# Mutating a minibinder against a bacterial nucleotidyl transferase domain

The target is a bacterial polymerase nucleotidyl transferase domain-containing protein, or possibly one domain of it: MIAPSRIRALSRRIAEEFRPERIILFGSYASGRAREDSDVDLLVVMPFEGKGARKAAEILNRVEPDFPVDVIVRSPRQMRERLASADFFLREVVKKGRVLYEAAHP

The starting binder has 67 residues: MSESPEYREGLAVILRMIRRWLRREGIEISEEEAKRLVEELAKDPSLRRQLPPIVRYEVEDFLGIDQ

Here is the predicted structure of the unmutated complex.
Amino acid sequence: MIAPSRIRALSRRIAEEFRPERIILFGSYASGRAREDSDVDLLVVMPFEGKGARKAAEILNRVEPDFPVDVIVRSPRQMRERLASADFFLREVVKKGRVLYEAAHP
Amino acid sequence: MSESPEYREGLAVILRMIRRWLRREGIEISEEEAKRLVEELAKDPSLRRQLPPIVRYEVEDFLGIDQ
């Protein structure tokens, strides 16, 4: 099991390097149902070009976490559009996730 | 050259998610087998529905499949 302080430290490092709008912890670590083989699941909300998986790869290559973590990247526009539609996965992430970082407004 | 470095980096994330999911199911596959599985997932909606929600969500986004 990954200690909460390690998850917070990872979130802080991503925030420092990438200056996202928000980082949301979701999945089993957010719900308290994590097991020994569970990954840490993070949604990073920030602007980017191309595919979210490509930006996720950039984040992972830069911060090089020493524990299993999945990073999903969505832009603020994608968040607004998908939450306004029937994107049930993203609605669950927002509803049940825990915000680890949120930028002050510019 | 058919694959940019950026495409390969994104694909690696997708393949890692798939391989990790299958490993938890007791199934080990090679990277090449995982690439072929992604090709099959692109063609087959019922196969995609068998994926865990997070994996399906990322696979479909990477492939440009609208929901």

The target site has an acidic stretch (Asp37, Asp39, Asp70), a hydrophobic patch (Phe26, Ile72, Phe89), a basic pair (Arg74, Arg82) and a helix bearing Ala53, Arg54 and Ala57. Binder helix 1 meets that helix and the acidic stretch, while binder helix 4 covers the hydrophobic patch and the basic pair.

All structures and outcomes here are computed, not measured. Each mutant is built from and compared with the best design so far, called the reference, and its mutations are kept only if it becomes the new reference.

## E9A

Binder Glu9, in helix 1, only grazes target Ala57. Shortened to alanine, it leaves the mutant far behind in the prediction. The binder can no longer be placed reliably on the target, a result that so slight a contact does not explain.

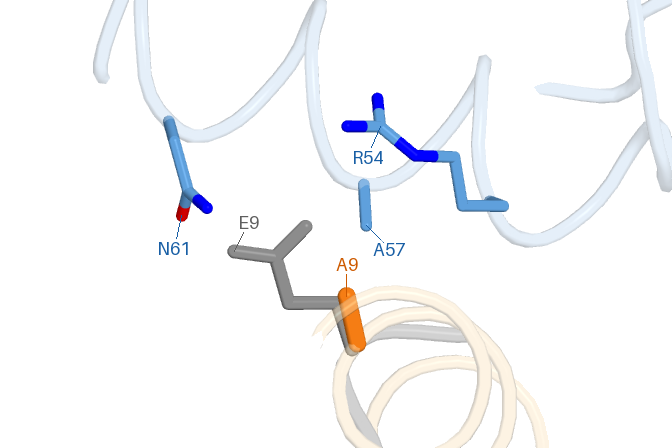
E9A is shown near target Arg54, Ala57 and Asn61, with the old side chain gray, the new one orange and target residues blue. Only one of the repeated predictions is pictured each time, with dashes for its possible hydrogen bonds; the text counts only contacts that most of the models share.

## M1N

Met1, at the binder's N-terminus, has no lasting contact with the target. The predicted effect of asparagine here is positive, and this mutant becomes the reference. Asn1 makes no stable contact either, and binder Arg16 loses its salt bridge to target Asp70, so the interface offers no clear reason for the gain.

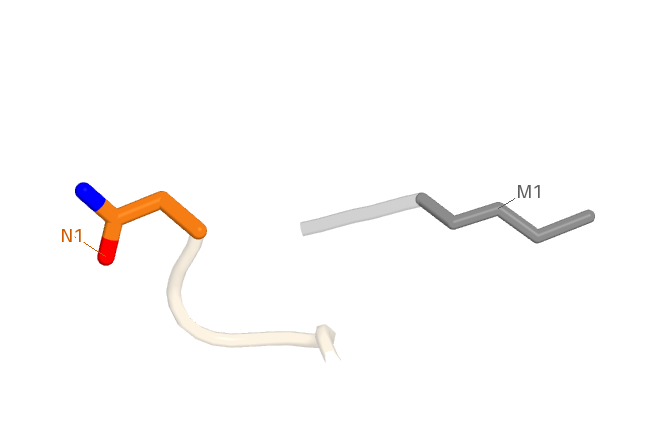
M1N is shown with the old binder laid onto the new pose and no target residue near enough to draw.

## E3N and I54A

Binder Glu3 lies in a loop with no regular partner, whereas Ile54, in helix 4, nestles against target Phe26, Asp41, Asp70, Ile72 and Phe89. The double mutation is predicted to be very damaging, and no dependable complex emerges. Alanine is probably too small to fill the hydrophobic patch, although this mutant alone cannot separate the two changes.

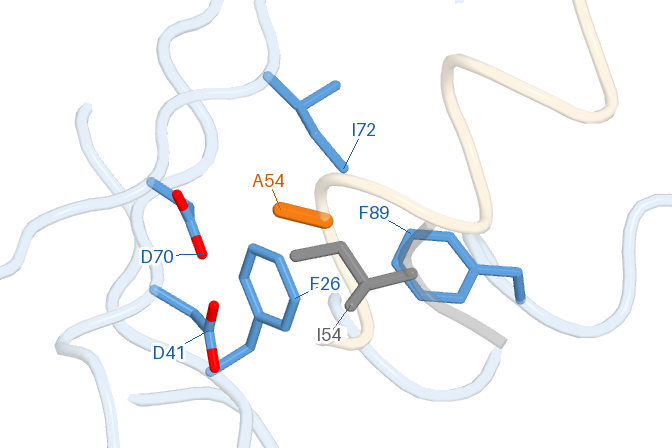
I54A is shown among target Phe26, Asp41, Asp70, Ile72 and Phe89.

## E6Q and R20H

In binder helix 1, Glu6 rests against target Arg54, and Arg20 forms salt bridges with target Asp39 and Asp70. The mutant underperforms badly in silico, and its placement is uncertain. Histidine is shorter than arginine and mostly neutral, so it is unlikely to bridge both carboxylates. Removing the charge at position 6 may add to the cost.

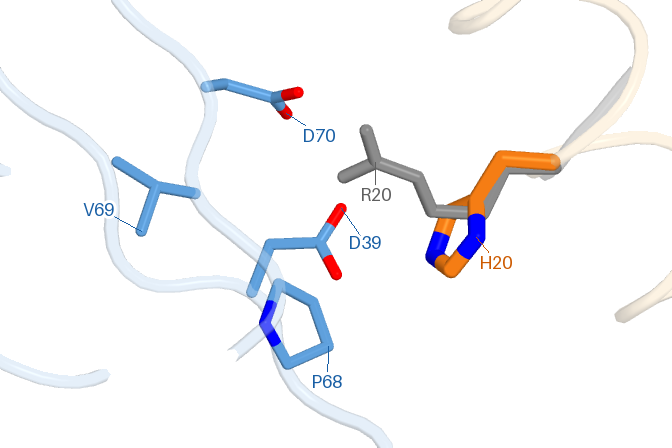
R20H is overlaid on the earlier pose beside target Asp39, Pro68, Val69 and Asp70.

## E9F and D61K

Binder Glu9 brushes target Arg54 and Ala57. Binder Asp61, in helix 4, pairs with target Arg74 and Arg82 and makes a backbone hydrogen bond to target Lys51. Together the mutations have a strongly negative predicted effect, leaving no trustworthy binding mode. A lysine facing two arginines plausibly turns attraction into repulsion, though the phenylalanine may also contribute.

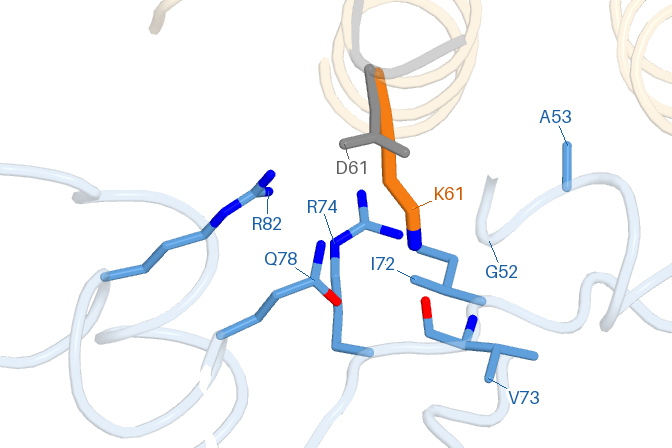
D61K is overlaid on the earlier pose near target Ile72, Arg74, Gln78 and Arg82.

## E9M and Y57I

The lightly engaged binder Glu9 now changes along with Tyr57 of helix 4, which lies against target Arg74, Asp87 and Phe89 and hydrogen-bonds to Arg82 and Asp87. This mutant comes out far behind in the prediction, with no well-defined interface. Isoleucine has neither the flat ring nor the hydroxyl of tyrosine, a likely cause, but the share due to methionine is unknown.

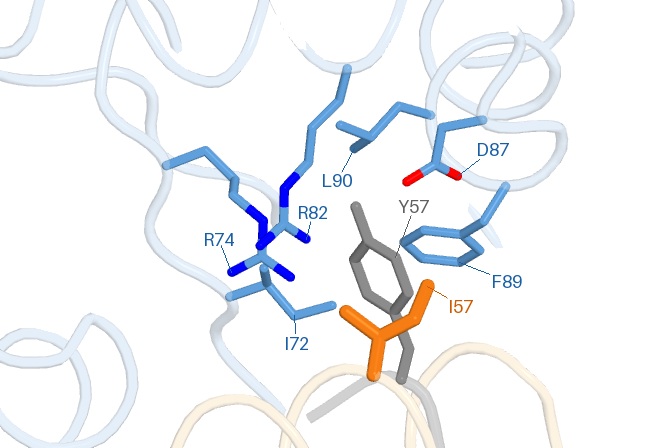
Y57I is shown with target Arg74, Arg82, Asp87 and Phe89.

## R24E

Arg24, in binder helix 1, hydrogen-bonds to the backbone of target Asp37 and forms a salt bridge with Asp39. Reversing its charge is predicted to be severely damaging, and the binder finds no convincing position. Glutamate cannot donate that hydrogen bond and is presumably repelled by the acidic loop.

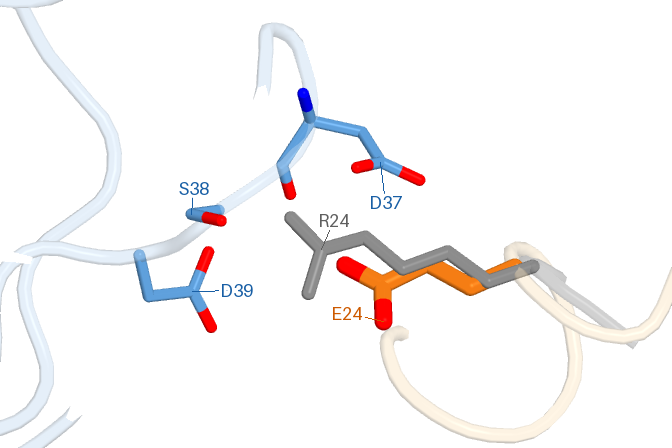
R24E is overlaid on the earlier pose next to target Asp37, Ser38 and Asp39.

## E6D and R24K

Both mutations conserve charge: binder Glu6 leans on target Arg54, and binder Arg24 holds target Asp37 and Asp39. The mutant outperforms the reference in silico and replaces it, with M1N retained. Lys24 reproduces the arginine's interactions, while Asp6 keeps its contact with target Arg54 and adds a salt bridge. That bridge may help, but neither mutation is tested alone.

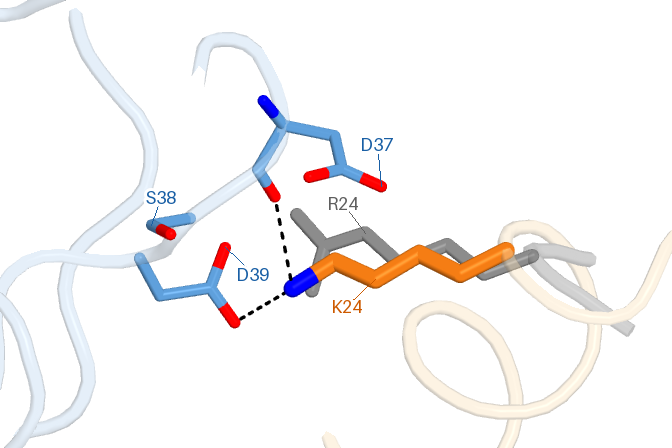
R24K is shown beside target Asp37, Ser38 and Asp39.

## D6Y and E58V

Binder Asp6 pairs with target Arg54, and binder Glu58, in helix 4, lies on target Ile72 while pairing with Arg74. The predicted effect of replacing both is strongly negative. No reliable complex is obtained, perhaps because two target arginines lose an acidic partner at once.

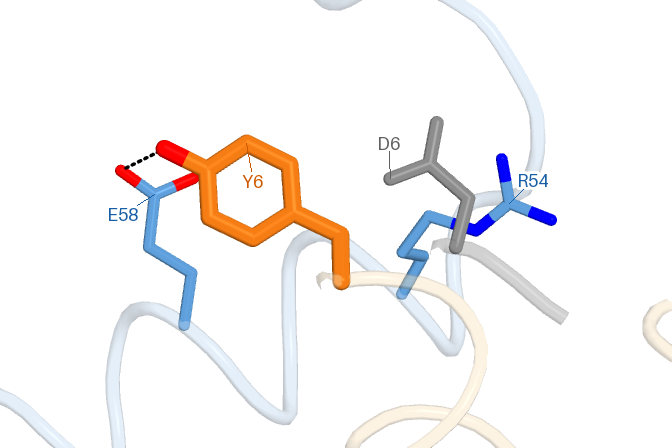
D6Y is shown near Arg54 and Glu58 of the target.

## Y57H and F62E

Two aromatic residues of binder helix 4 change: Tyr57, which contacts target Arg74, Asp87 and Phe89, and Phe62, which rests on target Lys51. The mutant falls far behind in the prediction.

His57 hydrogen-bonds to target Arg74 and Asp87 and sits against Phe89 and Leu90, but Glu62 only skims target Lys51 and Ala53. Binder Glu9 also loses a salt bridge that it makes with target Arg54 in the reference. Reduced nonpolar packing at either mutated position may outweigh the histidine's hydrogen bonds.

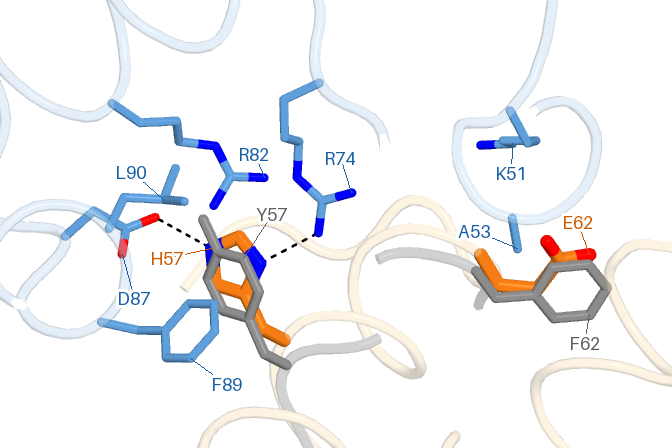
Y57H and F62E are shown with target Lys51, Ala53, Arg74, Asp87, Phe89 and Leu90.

## E9K and K24L

In the reference, binder Glu9 pairs with target Arg54, and binder Lys24 engages target Asp37 and Asp39. These mutations are predicted to be highly damaging, and the binding geometry becomes uncertain. Leucine offers the acidic loop neither a charge nor a side-chain donor, and Lys9 may be repelled by target Arg54.

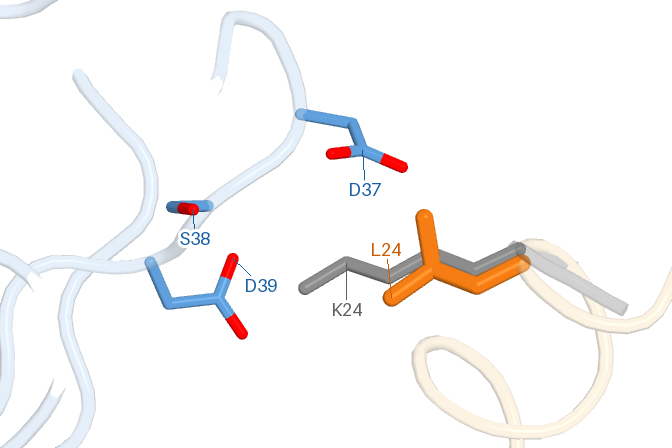
K24L is overlaid on the earlier pose by target Asp37, Ser38 and Asp39.

## E58P

Proline replaces binder Glu58, the partner of target Ile72 and Arg74. The mutant underperforms by a wide margin in silico and lacks a credible docked arrangement. Proline removes the charge and also the backbone NH that a helix needs, so both the lost salt bridge and a distorted helix 4 are plausible causes.

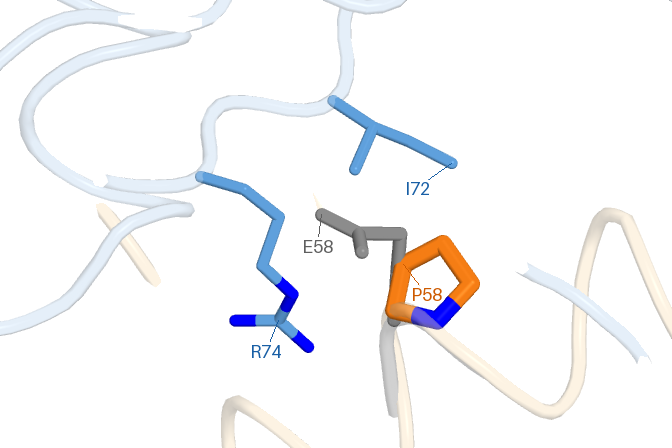
E58P is shown against target Ile72 and Arg74.

## E9F and V13Q

Binder Glu9 and Val13 sit a turn apart on helix 1, touching target Arg54 and Ala57 respectively. Their joint replacement has a large negative predicted effect, and the new contacts cannot be assigned with confidence. Polar glutamine may suit the small nonpolar alanine surface poorly, and phenylalanine may crowd the two helices.

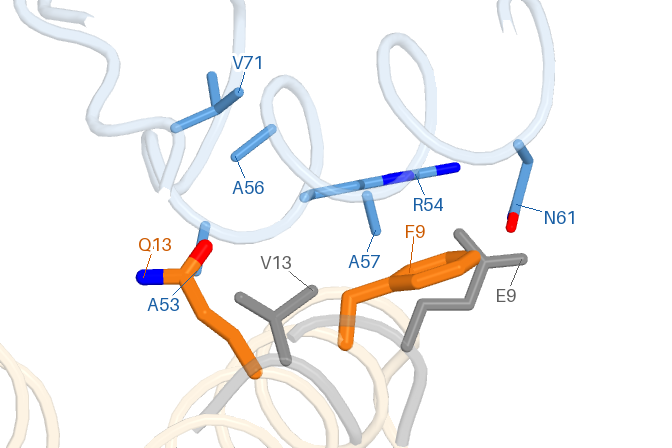
V13Q and E9F are shown facing target Ala53, Arg54, Ala56 and Ala57.

## R16L and R20F

Binder Arg16 hydrogen-bonds to the backbone of target Val69, and binder Arg20 bridges target Asp39 and Asp70. With both made hydrophobic, the mutant comes out far behind in the prediction. It has no settled place on the target, probably because the new side chains would cover polar groups without satisfying them.

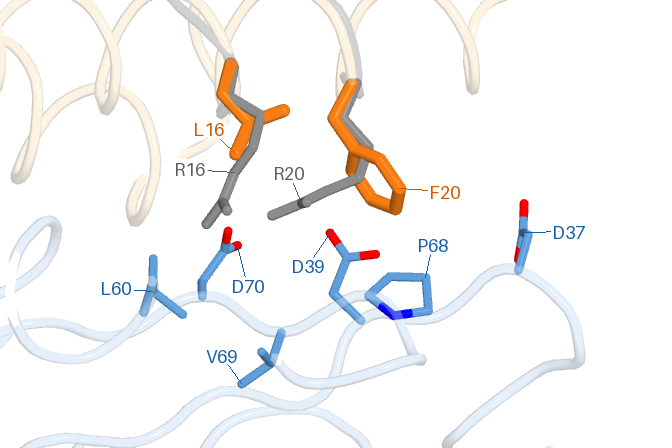
R20F and R16L are overlaid on the earlier pose near target Asp39, Leu60, Val69 and Asp70.

## E9A and Q50K

Binder Glu9 forms its salt bridge with target Arg54, while Gln50, in binder helix 3, has no persistent target contact. The pair is predicted to be advantageous and joins M1N, E6D and R24K in a new reference.

Ala9 lightly touches target Ala53, Arg54 and Ala57, Lys50 finds no regular partner, and binder Asp6 loses its salt bridge to Arg54. These contacts do not explain the gain. E9A alone is very damaging in the starting design's prediction, so its effect seems to depend on Q50K, the earlier mutations, or both.

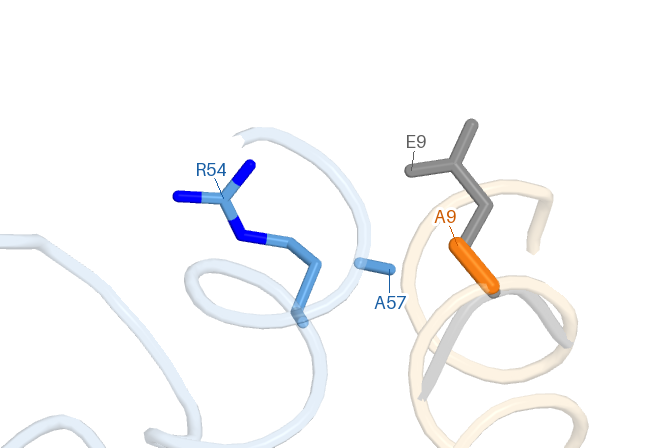
E9A is shown beside target Arg54 and Ala57.

## E58Y and D61Y

Binder Glu58 and Asp61 both pair with target Arg74, and Asp61 also reaches Arg82. With tyrosine at each position, the mutant greatly underperforms in silico.

The binder shifts on the target. Tyr58 meets target Phe26, Asp41, Asp70 and Ile72, and Tyr61 hydrogen-bonds to the target backbone at Gly52, Ala53 and Val73. Binder Asp6 and Arg16 regain their salt bridges, but Lys24 loses its own, and binder Val13 and Ile14 part from target Ala56 and Ala53. The new contacts apparently cannot repay the lost charge pairing and the disturbance to helix 1.

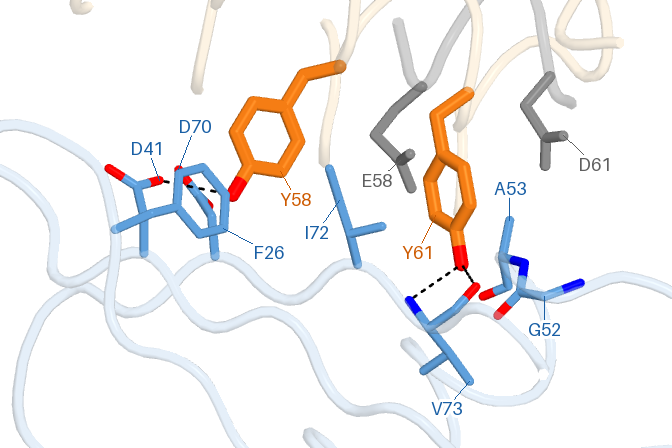
D61Y and E58Y are shown with target Phe26, Asp41, Gly52, Ala53, Ile72 and Val73.

## G10R and I54R

Gly10, in binder helix 1, just reaches target Ala53 and Arg54, and binder Ile54 occupies the hydrophobic patch. Arginine at both positions is predicted to be very damaging, and no clear binding mode remains. Arg54 of the binder would probably bury a charge among nonpolar groups, while its Arg10 may crowd the target helix.

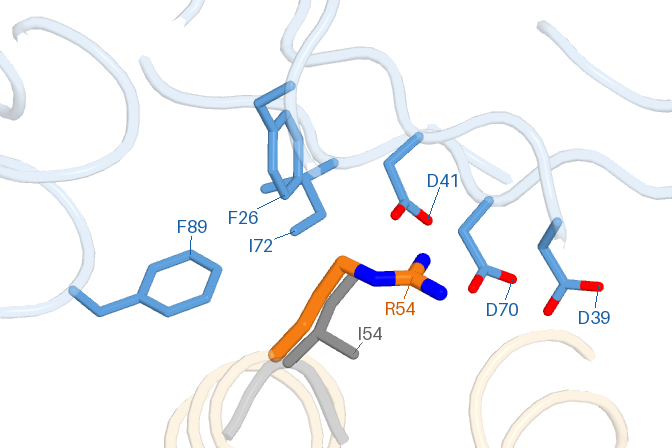
I54R is overlaid on the earlier pose among target Phe26, Asp41, Asp70, Ile72 and Phe89.

## E3N and I54L

Binder Glu3, still without a stable partner, changes together with Ile54, which contacts the hydrophobic patch and target Asp41 and Asp70. The mutations are predicted to be tolerated, with essentially no change, and the reference stays.

Leu54 keeps these contacts except that with Asp41, and binder Asp6 regains its salt bridge to target Arg54. Since E3N is accepted here, the earlier loss with E3N and I54A probably stems from the alanine, although the backgrounds differ.

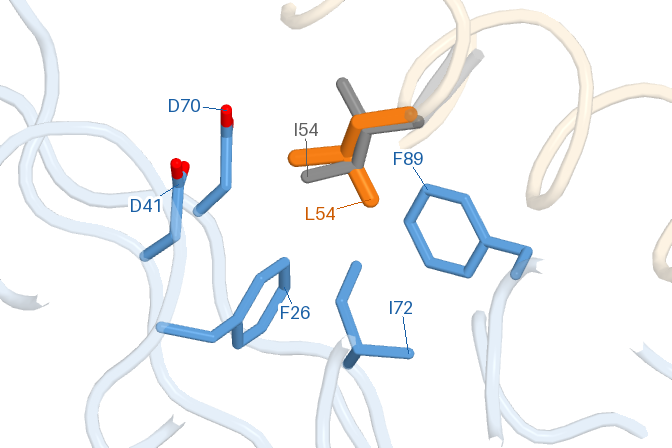
I54L is shown among target Phe26, Asp41, Asp70, Ile72 and Phe89.

## The design with M1N, E6D, E9A, R24K and Q50K

The best design overall is: NSESPDYRAGLAVILRMIRRWLRKEGIEISEEEAKRLVEELAKDPSLRRKLPPIVRYEVEDFLGIDQ

It comes out far ahead of the starting binder in the prediction, and its interface is modelled with confidence. The central contacts of the start survive, and binder Gln67 now hydrogen-bonds to target Arg82.

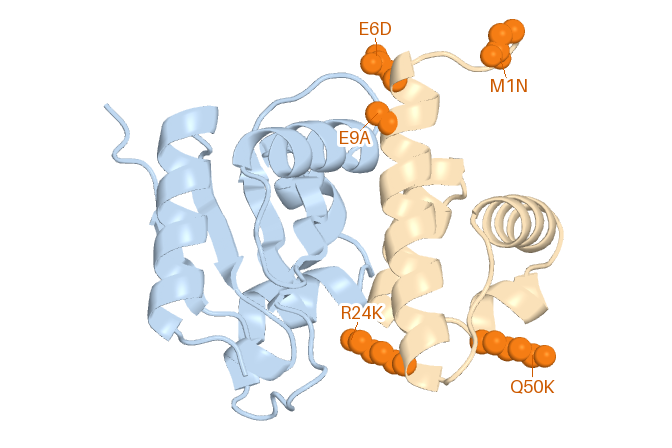
The whole final complex is shown with the target pale blue, the binder pale orange and side chains that differ from the start as orange spheres.

## What this target wants from a binder

On binder helix 1, the predictions favor positive hydrogen-bond donors along the target's acidic stretch: Arg16, Arg20, and lysine or arginine at position 24. Nonpolar Val13 and Ile14 cover the alanines of the target helix. An acid at binder position 6 suits target Arg54, though a salt bridge there appears dispensable, and the preference at position 9 depends on context.

On binder helix 4, they favor isoleucine or leucine at position 54 for the hydrophobic patch, aromatic Tyr57 and Phe62, and acidic Glu58 and Asp61 opposite the target's basic pair.

They argue most directly against an acid at binder position 24 and proline at 58. Paired mutations also suggest avoiding small or charged residues at 54, the loss of the large rings at 57 and 62, and uncharged replacements for the salt bridges at 20, 24, 58 and 61, even when the replacements make new contacts.